The target was a bacterial GIY-YIG nuclease family protein: MGAQAVSYQLLLQVREGLRLEIGALGPCRLPAGLYVYTGSARRGLEARIARHRRREKPRRWHIDWLTTHPAVEILAVLRSTLPECELNRATAGEIPVPGFGASDCRTGCGAHLKWIGP

The starting binder was a nanobody of 124 residues: EVQLVESGGGVVQPGGSLRLSCAASGFHFIFYDMEWVRQAPGKGPEWVSSINHDGDITLYADSVKGRFTISRDNSKNTLYLQMNSLRPEDTALYYCARGKSAFVVDEGNSGYYSSQGTLVTVSS

A model of the two together, with the target as the first chain:
């Protein structure tokens, strides 16, 4: 058994500015550009990543509103042995959607979706 | 915009120790593997050590195994090289380089080298 990744990042391209109603977050604005979403799965990491790549699925997590949107594409995936909040905090970027992907975060990350440039 | 700034070099006697630091800015440090490279006077560059983006996989040149330890602090965007049991043949200009991106999108394996590096001299 090799070292097991527990966290991941999705590099997302958002091709045009979006206005979305994202679950309990309500109306959100996302400028066009590149985004990094940080998530984790203690079990089934690869199945979780595969689910993110599917465009047809029930929207359960905030990220589902993005990955099901036609203007959003997953460009690449990074896998990590670091805990989710540690990986997210080490990733610099702007936070256009406060609280995104952070409903269980107790470390004050602000959001687990970062805008990293046009 | 991308900057790598090395420090911690100096003059040390054989058997001594030094710790080199490399401060990174202008890019997402956590996305990349990092490396140390050295160049002895009058010689070509020699790869010394590599560390993956998470810091949990390390590789070393045979000439430094067991004596040098590469590490990184992703919260401080800093790469380190702990050098123990130094020998005269370790005398070189040491510099850090950005390696491969951990995202599967490959932009090539060439790193950015600091133009200055940090000089390590091991002599009696």
């Amino acid at each position: 058994m090799g070292a097991q990744a527990v966290s991941y990042q999705l590099l997302l391209q958002v091709r045009e500015g979006l206005r979305l109603e994202i679950g309990a977050l309500g109306p959100c604005r996302l400028p066009a550009g590149l985004y990094v979403y940080t998530g984790s799965a203690r079990r089934g990491l690869e199945a979780r990543i595969a689910r993110h790549r599917r465009r047809e699925k029930p929207r359960r997590w905030h990220i589902d509103w993005l990955t099901t949107h036609p203007a959003v594409e997953i460009l690449a995936v990074l896998r990590s042995t670091l805990p989710e909040c540690e990986l997210n905090r080490a990733t610099a970027g702007e936070i256009p959607v406060p609280g995104f992907g952070a409903s269980d975060c107790r470390t004050g990350c602000g959001a687990h979706l970062k805008w990293i440039g046009p | 915009e991308v900057q790598l700034v090395e420090s911690g070099g100096g003059v040390v006697q054989p058997g001594g120790s030094l710790r080199l630091s490399c401060a990174a800015s202008g890019f997402h440090f956590i996305f990349y593997d990092m490396e140390w490279v050295r160049q002895a006077p009058g010689k070509g560059p020699e790869w010394v050590s590599s560390i993956n983006h998470d810091g949990d996989i390390t590789l070393y040149a045979d000439s430094v195994k067991g004596r040098f330890t590469i590490s990184r602090d992703n919260s401080k965007n800093t790469l380190y090289l702990q050098m123990n049991s130094l020998r005269p043949e370790d005398t070189a200009l040491y510099y850090c380089a950005r390696g491969k991106s951990a995202f599967v999108v490959d932009e090539g394996n060439s790193g950015y080298y600091s133009s200055q590096g940090t000089l390590v001299t091991v002599s009696s």

The site centred on target strand residues Gln9, Leu11 and Ala76 to Ser80. It extended through a loop at Thr81 to a patch formed by Leu87, Ala90, Thr91, Ala92 and Ile116. Numbering is sequential along each chain and follows no antibody scheme. All structures and changes in binding were predicted, not measured. Each candidate carried substitutions in the binder and was compared with the incumbent, the best design up to that point.

The first candidate was Asp54Gly+Val104Ile. Asp54 had hydrogen-bonded to target Ser80 and the Thr81 backbone, while Val104 had grazed target Ala76 and Val77. Predicted binding fell sharply, and the binder could not be placed reliably. Loss of the aspartate's hydrogen bonds was a plausible cause, although the substitutions were not separated.

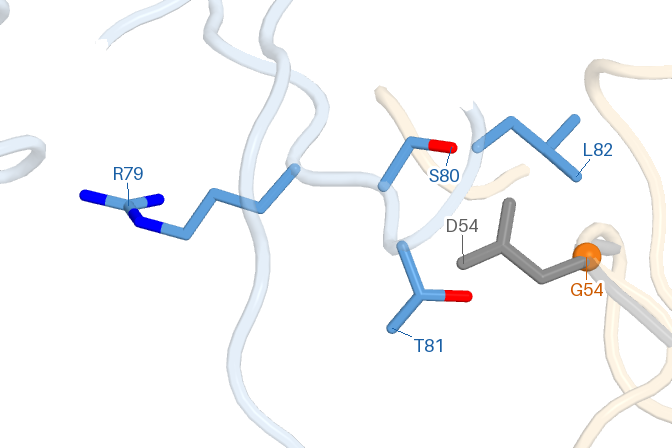
Asp54Gly is overlaid on the earlier pose near target Ser80 and Thr81, with the old side chain in gray, the new residue in orange and the target in blue. In every panel, a dashed line is a polar contact in that particular model; the description keeps to bonds found in a majority of the models.

Phe31Val+Asp56Ile replaced a ring that had rested against target Thr91 and an aspartate that had brushed target Ala3 and Thr81. The modelled interaction was far weaker than the incumbent's, with no dependable geometry. Valine may have been too short to reach Thr91, but either substitution could have been responsible.

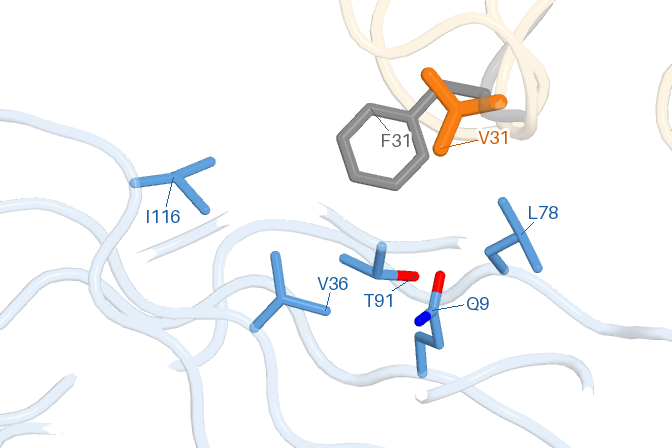
Phe31Val is overlaid on the earlier pose near target Leu78, Thr91 and Ile116.

Asp56Ser changed the same lightly engaged aspartate alone. The computed outcome was strongly negative for binding, and no clear arrangement emerged. The aspartate's slight contacts did not explain so large a loss.

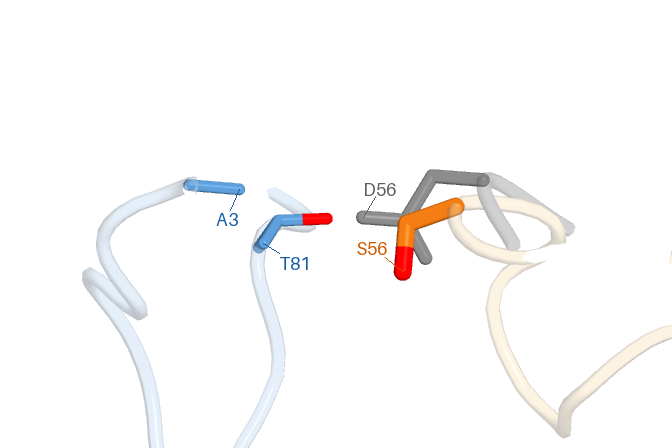
Asp56Ser is overlaid on the earlier pose beside target Ala3 and Thr81.

Ile30Met altered a residue seated against Leu87 and Ala90 in a target helix. Binding was predicted to drop steeply, and the binder's position became uncertain. A compact, branched side chain probably suited this hydrophobic patch better than a long, flexible one.

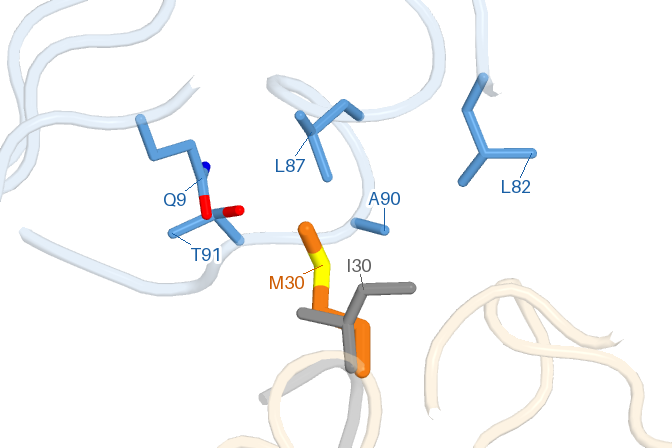
Ile30Met is overlaid on the earlier pose beside target Leu87 and Ala90.

Asp56Tyr+Val104Glu changed the marginal contacts with target Ala3 and Thr81 and with target Ala76 and Val77, respectively. The modelled interaction was stronger, and this candidate became the incumbent. Tyr56 lay against target Ala3 and hydrogen-bonded to its backbone, while Glu104 only skimmed target Val77 and Arg79. Binder Asp54 traded packing against target Ser80 for Leu82, and binder His28 lost its packing against target Thr91. The tyrosine's reach may have helped, but the gain could be assigned only to the pair.

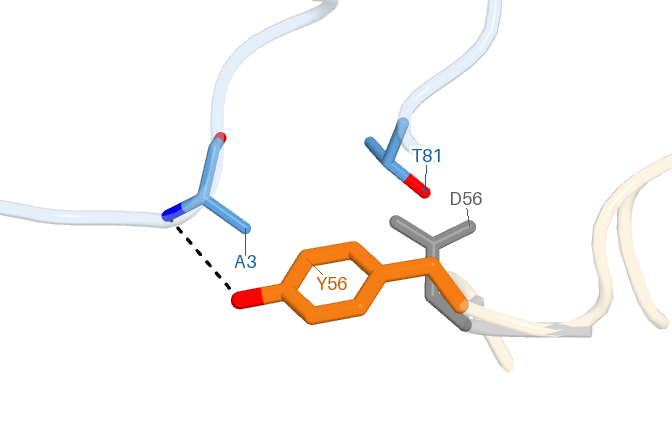
Asp56Tyr is shown with target Ala3 and Thr81.

Glu104Val+Val105Glu restored valine at 104, near target Val77 and Arg79, and replaced Val105, then in slight contact with target Ala76. Against the new incumbent, the computed effect on binding was strongly unfavorable, and no contacts could be trusted. Removing the charge near Arg79, placing one beside nonpolar Ala76, or both could have been costly.

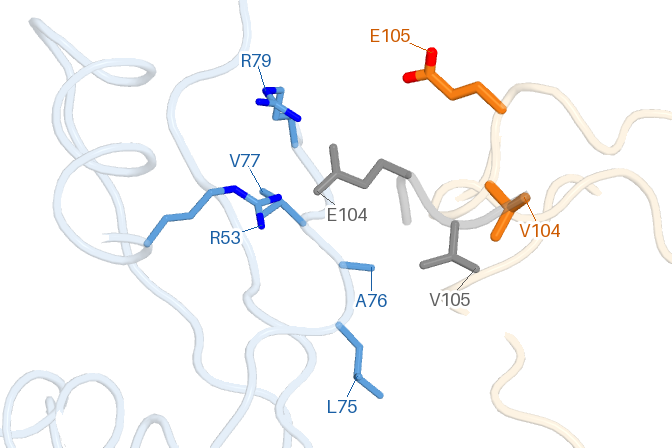
Glu104Val+Val105Glu is shown with target Ala76, Val77 and Arg79.

Tyr56Ser removed the side chain that had packed and hydrogen-bonded at target Ala3. Predicted binding was down by a wide margin, with no settled placement. Serine retained a hydroxyl but presumably lacked the length and surface to engage Ala3 as tyrosine had.

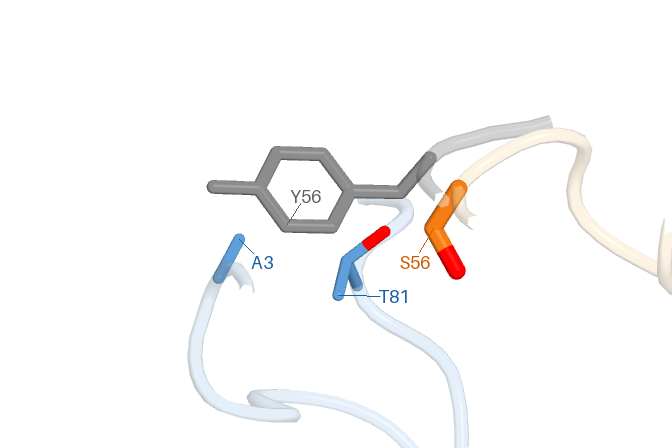
Tyr56Ser is shown with target Ala3 and Thr81.

Glu104Phe+Val105Phe put aromatic rings at positions that had lightly touched target Ala76, Val77 and Arg79. This binder was expected to interact far more weakly than the incumbent, and its orientation was unresolved. The strand surface may not have accommodated the bulk, though neither ring was examined alone.

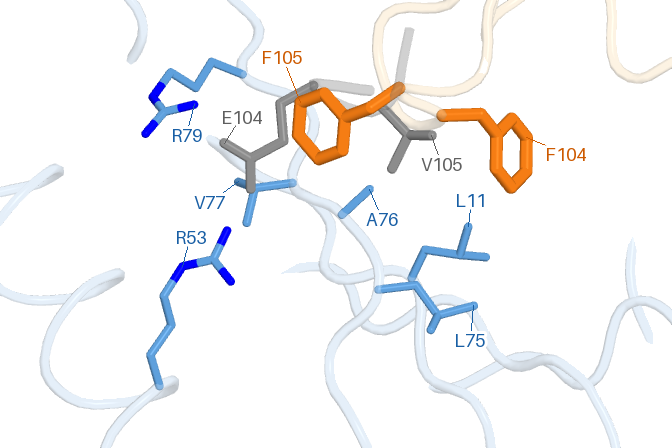
Glu104Phe+Val105Phe is overlaid on the earlier pose near target Ala76, Val77 and Arg79.

Glu107Pro replaced a residue that had made no persistent contact with the target. The computed outcome was positive for binding, and the substitution was carried forward. Pro107 sat against target Leu11, which binder Phe103 also contacted. Proline probably extended this hydrophobic cluster and may also have stiffened the binder's loop.

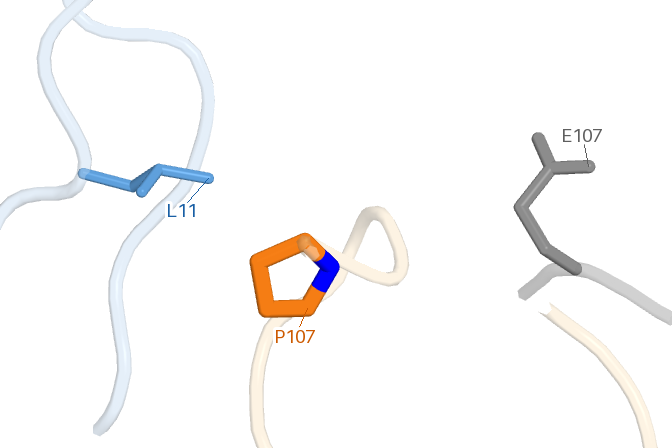
Glu107Pro is shown beside target Leu11, with the old binder overlaid on the new pose.

His53Leu exchanged a histidine that had lain against target Leu78 and Ser80 and hydrogen-bonded to the Arg79 backbone. Predicted binding declined greatly, and the complex was poorly defined. Leucine's side chain cannot form a hydrogen bond, which was the likely deficit.

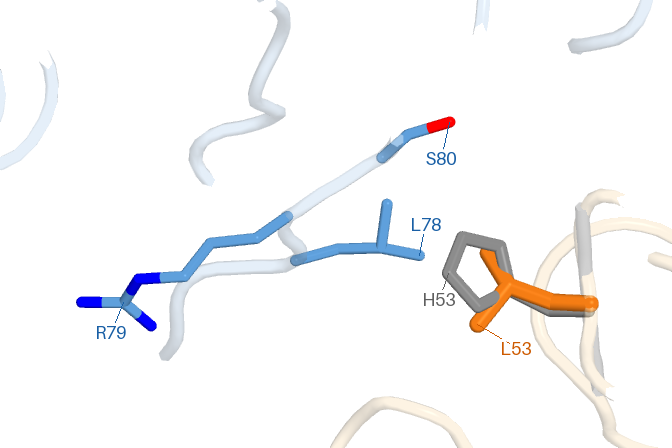
His53Leu is overlaid on the earlier pose with target Leu78, Arg79 and Ser80.

His53Ile placed a β-branched residue at the same contact with target Leu78 to Ser80. The modelled interaction was much weaker than the incumbent's, again without a reliable structure. Together, the two candidates suggested that aliphatic packing could not replace the flat, polar imidazole.

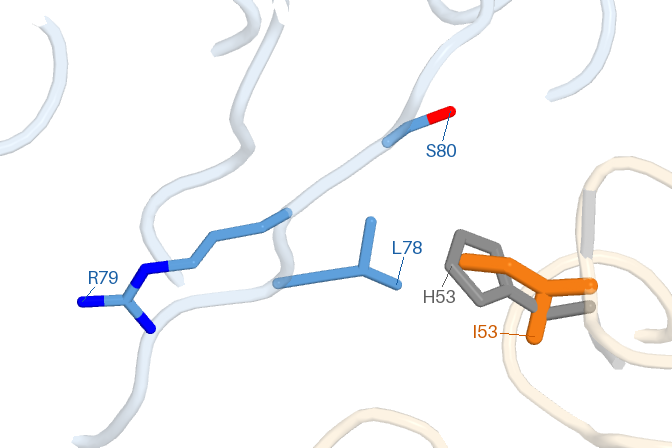
His53Ile is overlaid on the earlier pose with target Leu78, Arg79 and Ser80.

The next candidate was His28Lys+Pro107Trp. In the incumbent, His28 had contacted target Thr91, Ala92 and Ile116 and hydrogen-bonded to the Ala92 backbone, while Pro107 had met target Leu11. The computed result was strongly negative for binding, and no credible placement was found. Lysine may have failed to reproduce the ring's fit, or tryptophan may have been too large.

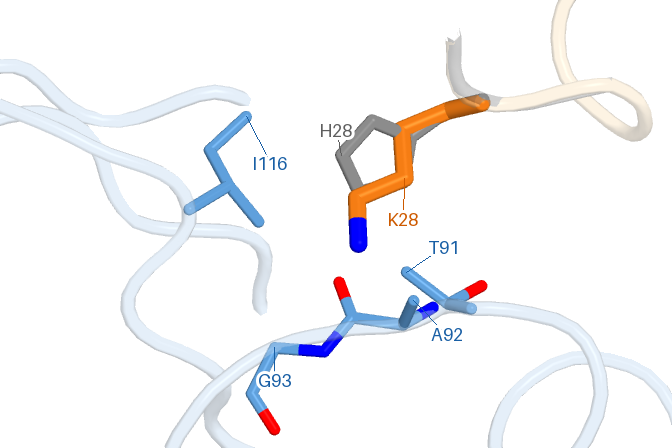
His28Lys is overlaid on the earlier pose near target Thr91, Ala92 and Ile116.

Ile30Met recurred on the updated incumbent, where Ile30 still rested on target Leu87 and Ala90. Predicted binding again fell steeply, leaving the geometry uncertain. The apparent preference for isoleucine's shape thus held in both backgrounds.

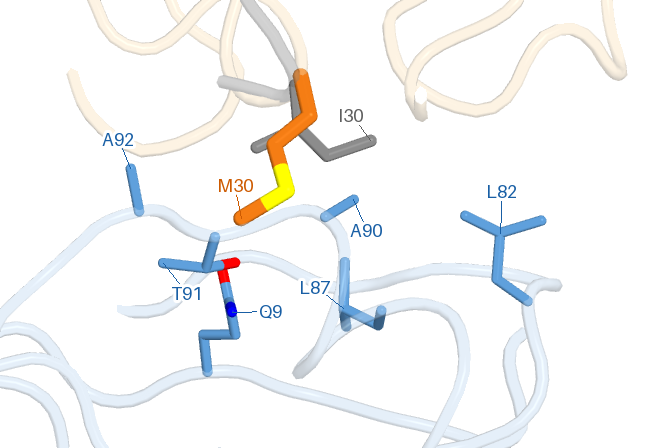
Ile30Met is overlaid on the earlier pose near target Leu87, Ala90 and Thr91.

Phe103Ile shortened a side chain that had spanned target Gln9, Leu11, Ala76, Val77 and Leu78. The binder's expected interaction was far weaker than the incumbent's, and its contacts could not be assigned. Although hydrophobic, isoleucine probably could not cover the strands as the broad ring had.

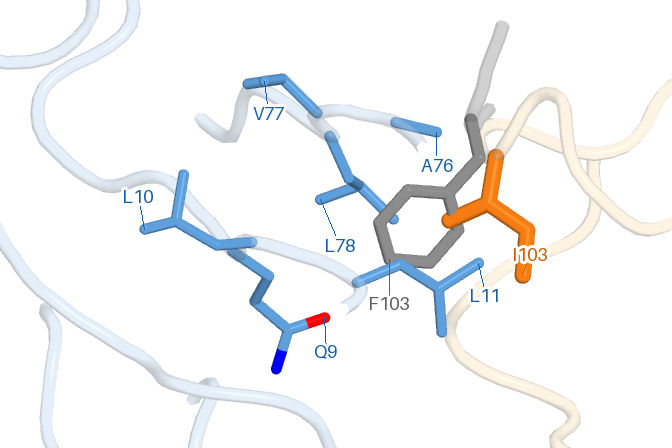
Phe103Ile is overlaid on the earlier pose among target Gln9, Leu11 and Ala76 to Leu78.

Glu104Asp removed one methylene from a residue that by then formed a salt bridge with target Arg79. The computed effect on binding was favorable, and the candidate became the incumbent. Asp104 kept the salt bridge, packed against target Val77 and hydrogen-bonded to the Val77 backbone through both its side chain and its main chain. The shorter acid apparently let the loop lie closer to the target strand.

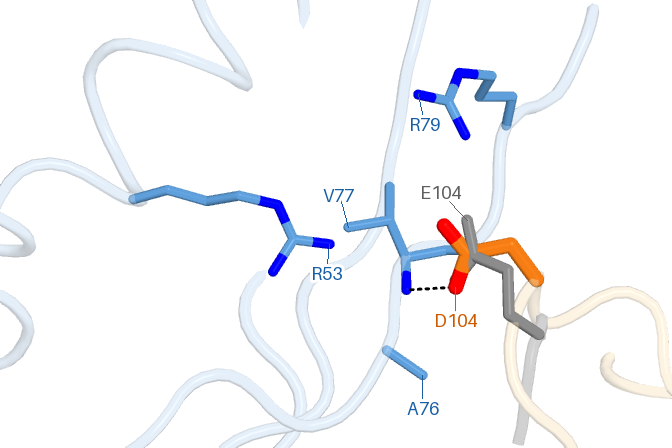
Glu104Asp is shown with target Arg53, Ala76, Val77 and Arg79.

The best design in the series carried Asp56Tyr+Val104Asp+Glu107Pro and was predicted to bind far better than the starting binder: EVQLVESGGGVVQPGGSLRLSCAASGFHFIFYDMEWVRQAPGKGPEWVSSINHDGYITLYADSVKGRFTISRDNSKNTLYLQMNSLRPEDTALYYCARGKSAFDVDPGNSGYYSSQGTLVTVSS

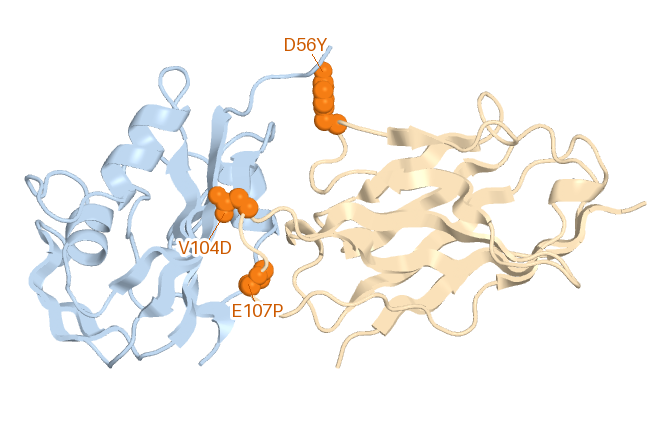
The final complex is shown with the target in pale blue, the binder in pale orange and the side chains that differ from the start as orange spheres.

Overall, the predictions favored a binder that combined fitted hydrophobic contacts with hydrogen bonds to the target's backbone. Packing came from an aromatic ring at binder position 103 across the strands, proline at 107 against target Leu11, and isoleucine at 30 on the helix. The favored polar contacts were histidine at 53 to the target Arg79 backbone, tyrosine at 56 to target Ala3, and a short acid at 104 engaging target Val77 and Arg79. Binder His28, Phe31 and Asp54 also supported the interface, and Val105 was retained, but these were varied only in paired substitutions.

The predictions argued against methionine at binder position 30, leucine or isoleucine at 53, serine at 56 and isoleucine at 103. On the weaker evidence of pairs, they also disfavored lysine at 28, valine at 31, glycine at 54, an acid at 105, and large aromatic side chains at 104, 105 or 107.